Designing a minibinder against the SseB-like protein of Salana multivorans

The target is the type III secretion system (T3SS) SseB-like protein from Salana multivorans, or possibly one domain of it.

Target sequence: MTTEPPTPAESPTPTESESTTPEPTGFPSAETIASIDARAAAWREHLDDVELQAALWREVFALEHWFFVPRGTPEAPQPLMLTLSEGPAILAFTSPDRARAAAQGLGLPAEATDQVISVQLPDAIEWVAGLAQHGVRVAVFDYGVQGYLAQLGNLVPIRDWLAARG

Starting minibinder sequence: MKFYVKWEGEEIEMEEVSVEYENAKKVYETELEKDGKKVHVIVWKFENGTKIYYAEFDGDEVEVIDENGRVFTFVKLKQ

Here is the predicted structure of the unmutated complex.
Amino acid sequence: MTTEPPTPAESPTPTESESTTPEPTGFPSAETIASIDARAAAWREHLDDVELQAALWREVFALEHWFFVPRGTPEAPQPLMLTLSEGPAILAFTSPDRARAAAQGLGLPAEATDQVISVQLPDAIEWVAGLAQHGVRVAVFDYGVQGYLAQLGNLVPIRDWLAARG
Amino acid sequence: MKFYVKWEGEEIEMEEVSVEYENAKKVYETELEKDGKKVHVIVWKFENGTKIYYAEFDGDEVEVIDENGRVFTFVKLKQ
């Protein structure tokens, strides 16, 4: 016996897509972020699956910008980096909110959590890949959420491989 | 080759400098105050050509444009 008349809440809940506020130009929609997240989760379960890899990186490389957390001093500036078990890593983000959340989760001070570097694609790919020459081994995307990674030496080959497939 | 900064409606050609530090060199810098607002942008170049940027600024954003037209934008996130 239902003791409560069904409220109209049984009507379909509006899709819990993203905020109704439009994102700034060049920032990904919540729908795009959710799609990337799903592809990252799928690839994580099958790291040797080239079609899952291609699906993930195609969408990541199709973003208009990648985001980074600026760190360091005027004498030694750097994007936020960590030493992980996979080696020295640059932290890259698919959205500014994820960059802020990661910086906060790492305990960085407020002035470090309120700013990002935005780098346009495709230039971001070569810029990150160039950091390999300074001993950075991997790029970790969306640290603290999905945390998927690519070796820096593979970024340009992946871009070229994806471009060849159309 | 020239680097530029776009900040607060201004386009500023960066000053070429040469300050050595181990395996890197400060190659461009601009520091400006206008109408009570400040901007300070530095470009470091490592021996193998990789560039890293520093920016401290009033206002919402600053763009750094390199010699090839590539753009790095520092953005202050809104609360």

Nothing here is measured: every structure and every effect on binding is a model's prediction.

The binder with Leu77Tyr is predicted to be a far weaker hit than the reference, the best design so far and at this point the starting one. Binder Leu77 lies in a terminal loop, nestles against target Pro96, Arg100, Asp114 and Val116, and forms a backbone hydrogen bond with Asp114. The mutant cannot be placed reliably on the target, perhaps because a rigid aromatic ring does not fit that space.

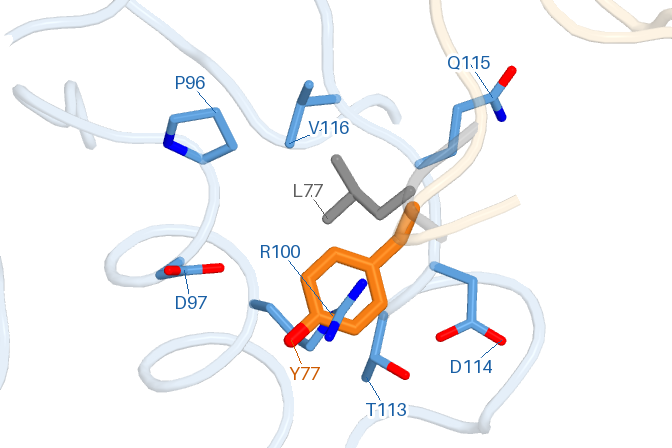
Leu77Tyr overlaid on the earlier pose near target Pro96, Arg100 and Val116, with the old side chain gray, the new one orange and target residues blue. Dashes in these pictures mark polar contacts in a single prediction; a bond that most other predictions lack is treated as absent in the text.

Introducing Leu77Arg into the binder sharply decreases its predicted affinity. Leucine's contacts give way to no dependable binding mode. Arginine would bring a long, positive side chain beside target Arg100, probably a poor substitute for compact hydrocarbon.

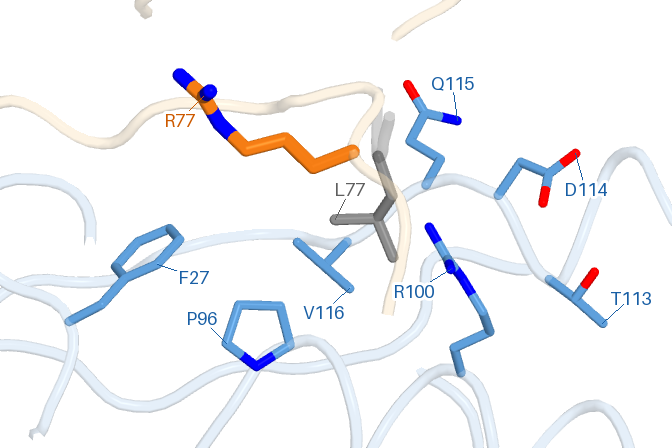
Leu77Arg overlaid on the earlier pose, with target Pro96, Arg100, Asp114 and Val116.

For the Phe46Val + Tyr54Ile + Phe57Ile mutant, the modelled interface binds much worse. In the reference, these three strand residues rest on different parts of the target: Phe46 on His134, Tyr54 on Thr73, Pro74 and Pro77, and Phe57 on Gln115. Every ring becomes a smaller branched side chain, and no convincing complex emerges. Lost surface coverage is plausible, but no single replacement can be blamed.

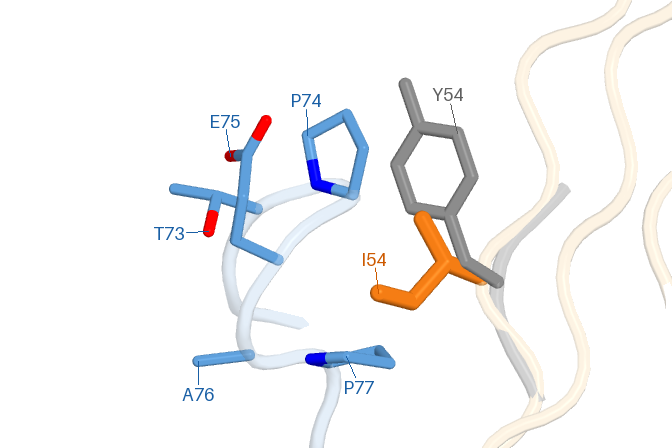
Tyr54Ile overlaid on the earlier pose, with target Thr73, Pro74 and Pro77.

The model says Tyr54Asn + Phe74Gly + Gln79Met greatly weakens the interface. Binder Tyr54 gives up the ring that covers the target's prolines, and binder Phe74 loses the side chain that meets target Pro70 and Ile117. The terminal Gln79 only grazes target Asp114 to begin with. The mutant's placement is uncertain, and the missing rings are the likelier cause, especially as glycine also tends to destabilize strands.

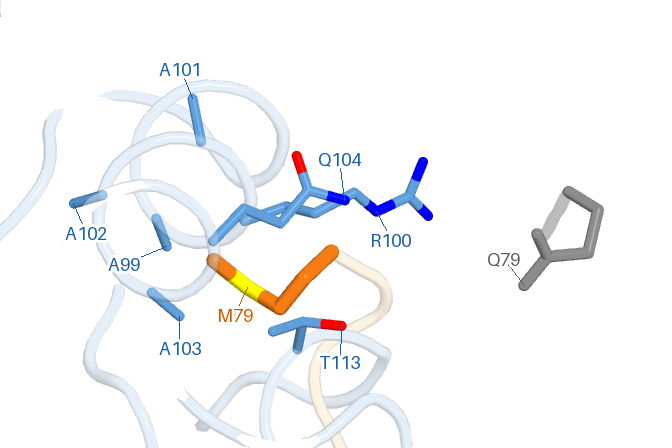
Gln79Met overlaid on the earlier pose, near target Arg100, Gln104 and Thr113.

Relative to the reference, Lys51Pro gives a better predicted binder. Lys51, in a binder loop, hydrogen-bonds through its backbone to Trp127 on a target helix. Proline keeps that bond and also settles against the tryptophan. Its ring suits an aromatic partner and may stiffen the loop as well. This mutant becomes the reference.

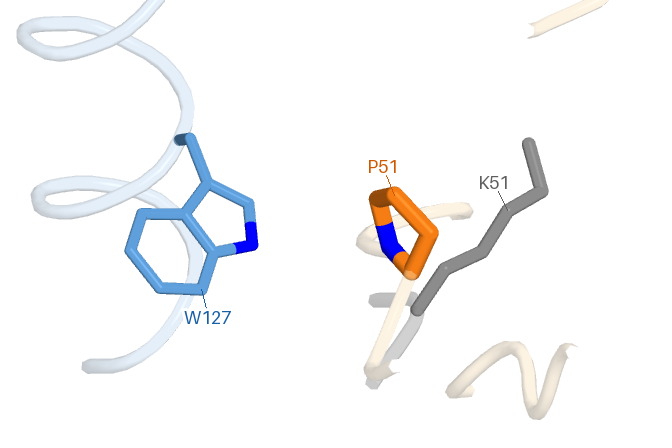
Lys51Pro beside target Trp127.

As a result of Lys78Tyr, predicted affinity is neither appreciably gained nor lost. Binder Lys78, in the terminal loop, makes a backbone hydrogen bond to target Arg100, whereas tyrosine only brushes that residue. The hydrogen bond from binder Gln79 to target Asp114 also disappears, so both bonds seem dispensable. The reference keeps Lys78.

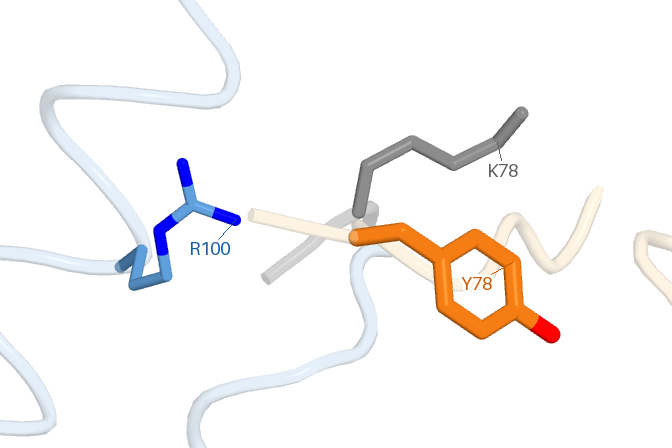
Lys78Tyr beside target Arg100.

The binder with Phe46Trp + Leu77Lys + Gln79Arg is computed to be a much weaker hit than the reference. It adopts a different pose, with binder position 46 against target Trp127 and Leu131 instead of His134. Binder Lys77 retains just a glancing contact with target Arg100, and Arg79 has no lasting partner where glutamine bonded to target Asp114. The terminal loop appears to lose its hold, though the three effects cannot be separated here.

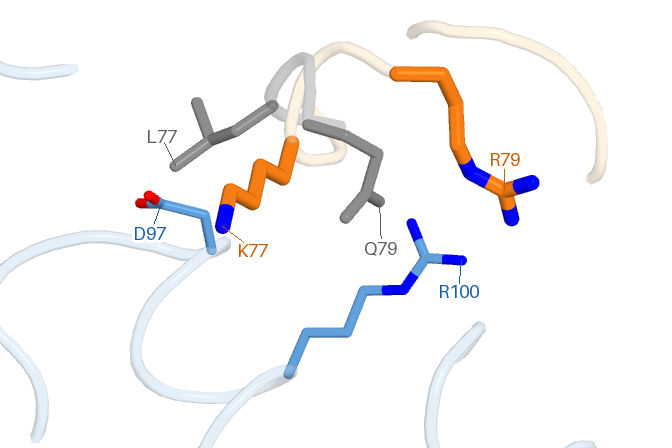
Leu77Lys and Gln79Arg near target Asp97 and Arg100, with the old binder overlaid on the new pose.

Introducing Leu77Ile lowers the binder's predicted affinity by a wide margin. Isoleucine still meets target Arg100, Asp114 and Val116, keeps the backbone bond with Asp114 and adds Gln115. However, it loses target Pro96 and the backbone bond to Arg100, and binder Gln79 lets go of Asp114. These modest changes do not fully explain so large a drop, but they suggest that leucine's shape matters as well as its hydrophobicity.

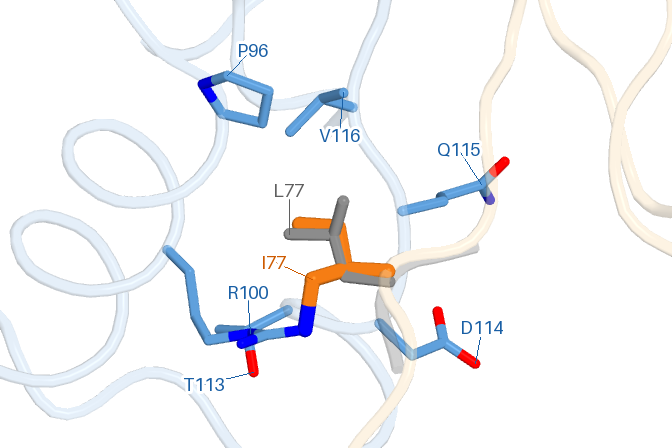
Leu77Ile among target Pro96, Arg100, Asp114, Gln115 and Val116.

For the Lys78Arg mutant, the interface is expected to bind far worse. The pose shifts, arginine has no stable contact in place of lysine's backbone bond to target Arg100, and binder Thr50 leaves target Gly130. Since the charge is conserved and tyrosine is tolerated without that bond, the local contacts offer no clear explanation.

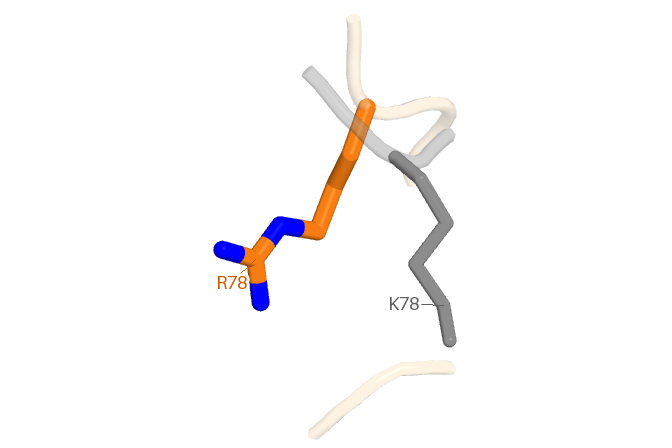
Lys78Arg with the old binder overlaid on the new pose, where no target residue is near enough to be drawn.

The model says Phe46Val leaves the interface about as strong as before. Valine hardly reaches target His134, and the binder's neighboring contacts rearrange. Its Trp44 loses a hydrogen bond to the backbone of target Pro74 but touches Ala76, and its Asn48 releases target Gly130 and Gln133, while its Thr50 gains contact with target Trp127 and a backbone bond to Gln133. These trades may cancel out. They also point toward binder positions 54 or 57 in the earlier triple mutant containing Phe46Val, although that one lacked Pro51. The reference is unchanged.

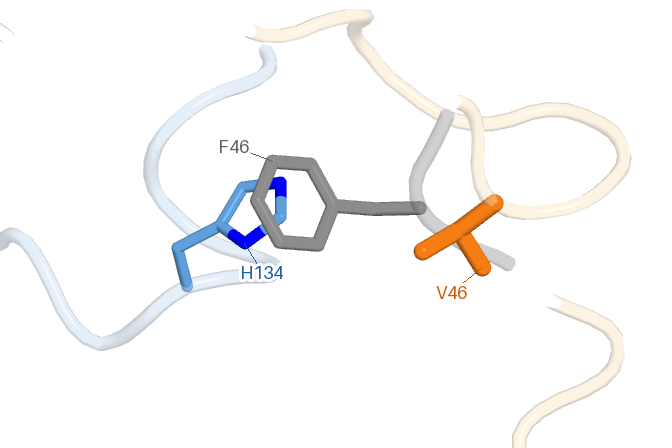
Phe46Val beside target His134.

Relative to the reference, Phe46Tyr + Arg70Met + Val75Met gives a roughly equivalent predicted binder. All three binder strand positions keep their partners and add something. Tyr46 hydrogen-bonds to target His134 through the polar ring it now offers, Met70 reaches target Trp127 as well as Asp123, and Met75 touches target Phe27 and Val116 while preserving the backbone pairing with Val116. The extra contacts bring no clear net benefit, and the replacements are not carried forward.

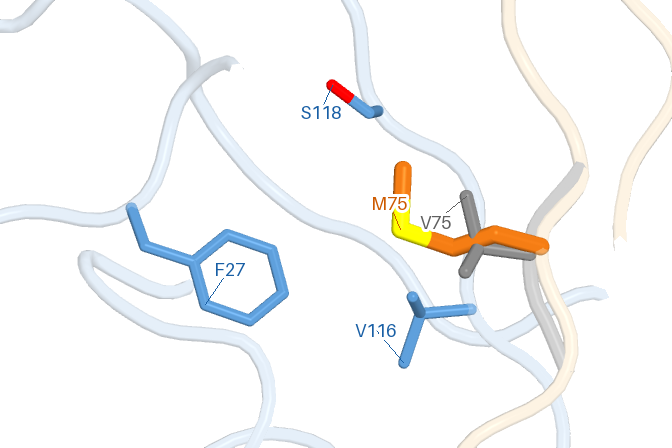
Val75Met with target Phe27, Val116 and Ser118.

As a result of Phe46Tyr + Glu47Lys + Phe72Asn, a great deal of predicted affinity is lost. No trustworthy pose remains. Tyrosine at binder position 46 is tolerated in the preceding mutant, and the loop residue Glu47 scarcely meets target Gln133. Suspicion therefore falls on binder Phe72, whose ring covers target Val119 and Trp127, a nonpolar patch ill suited to asparagine. The charge reversal could still contribute.

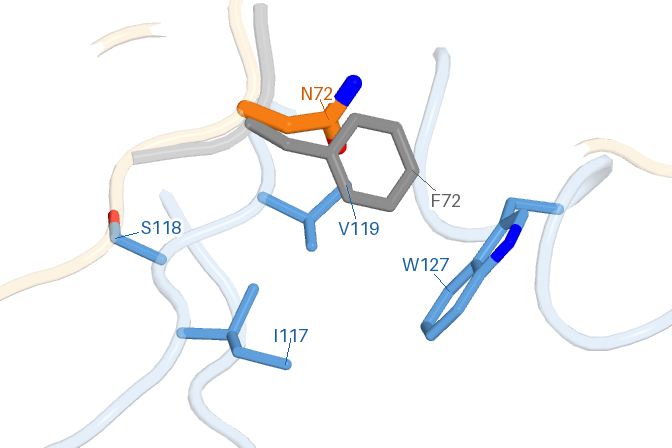
Phe72Asn overlaid on the earlier pose, with target Ile117, Val119 and Trp127.

The binder with Leu77Lys alone is a far weaker predicted hit than the reference. The model finds no secure placement once leucine's fit against target Pro96, Arg100, Asp114 and Val116 is removed. Lysine, like arginine, probably puts charge where close nonpolar packing is needed. This replacement could by itself account for the loss in the earlier triple mutant that contains it.

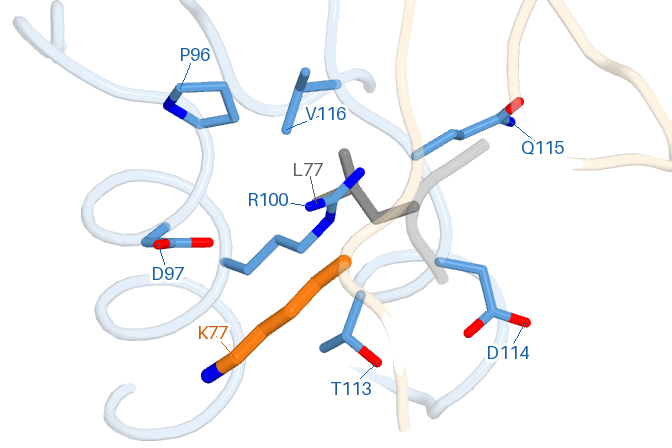
Leu77Lys with target Pro96, Arg100, Asp114 and Val116.

Introducing Ile52Lys + Thr73Ala + Val75Ala strongly decreases the computed affinity. In the reference, binder Ile52 lies against target Pro77, while binder Thr73 and Val75 pair through their backbones with Ser118 and Val116 on a target strand. The mutant has no well-defined position on the target. Alanine can make the same backbone bonds but favors strands less, and lysine adds charge at a nonpolar contact, so either change could be responsible.

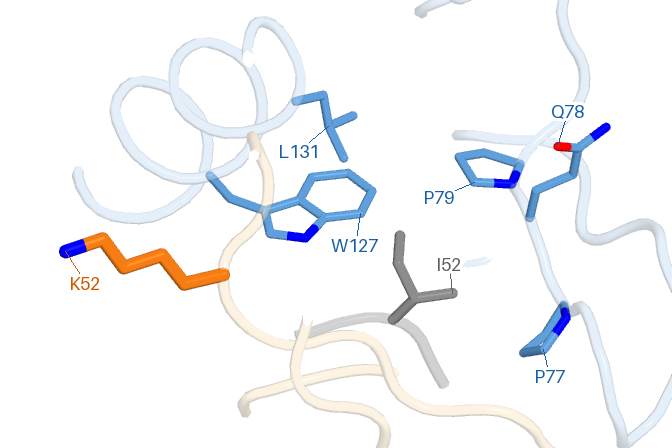
Ile52Lys overlaid on the earlier pose, with target Pro77, Pro79, Trp127 and Leu131.

For the Trp44His + Tyr54Trp + Arg70Phe mutant, the interface is predicted to bind better. On the binder's strands, His44 preserves the hydrogen bond to the backbone of target Pro74 and the contacts with Glu75 and Pro77, and Trp54 lays a larger ring on the same target Thr73, Pro74 and Pro77. Binder Phe70 extends from target Asp123 to Val119 and Trp127. In the nearby binder loop, Thr50 gains a hydrogen bond to target Trp127 and packing with it and Leu131, while Asn48 loses target Gly130 and Gln133 and Pro51 keeps only its backbone bond. Fuller nonpolar coverage may explain the gain, but no replacement is tested alone. This mutant becomes the reference.

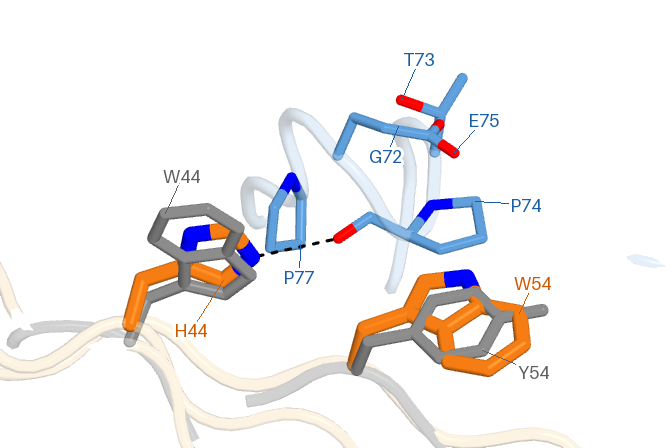
Tyr54Trp and Trp44His with target Thr73, Pro74, Glu75 and Pro77.

The best design overall carries Trp44His + Lys51Pro + Tyr54Trp + Arg70Phe. It is predicted to bind far better than the starting design, with a confidently modelled interface.

Final sequence: MKFYVKWEGEEIEMEEVSVEYENAKKVYETELEKDGKKVHVIVHKFENGTPIYWAEFDGDEVEVIDENGFVFTFVKLKQ

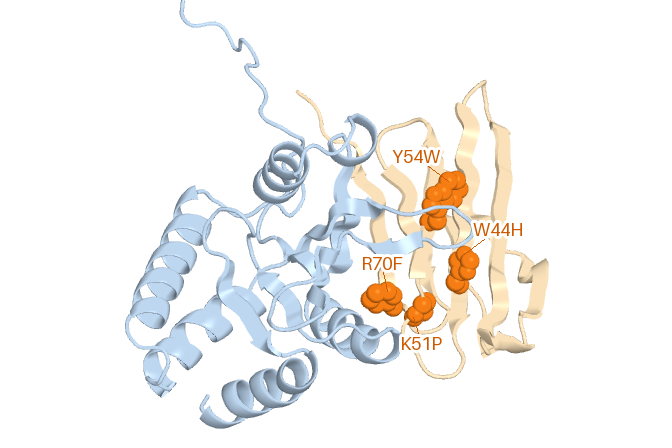
The final complex, with the target pale blue, the binder pale orange and side chains that differ from the start as orange spheres.

For this target, the predictions favor a binder strand that pairs with target Val116 and Ser118 through strand-forming residues at positions 75 and 73, followed by leucine at 77. That leucine is the clearest requirement, since tyrosine, arginine, lysine and even isoleucine all cost heavily. Aromatic side chains at binder positions 70, 72 and 74 cover the target surface around Ile117, Val119 and Trp127, and proline at 51 is favored beside Trp127. The target's Pro74 and Pro77 region appears to suit a large ring at binder position 54, a hydrogen-bonding ring at 44 and a hydrophobic residue at 52, while position 46 is more forgiving. The predictions argue against arginine at binder position 78 and, on the less direct evidence of combined replacements, against shrinking the rings at 54, 72 and 74 or putting polar side chains at 52, 54 and 72.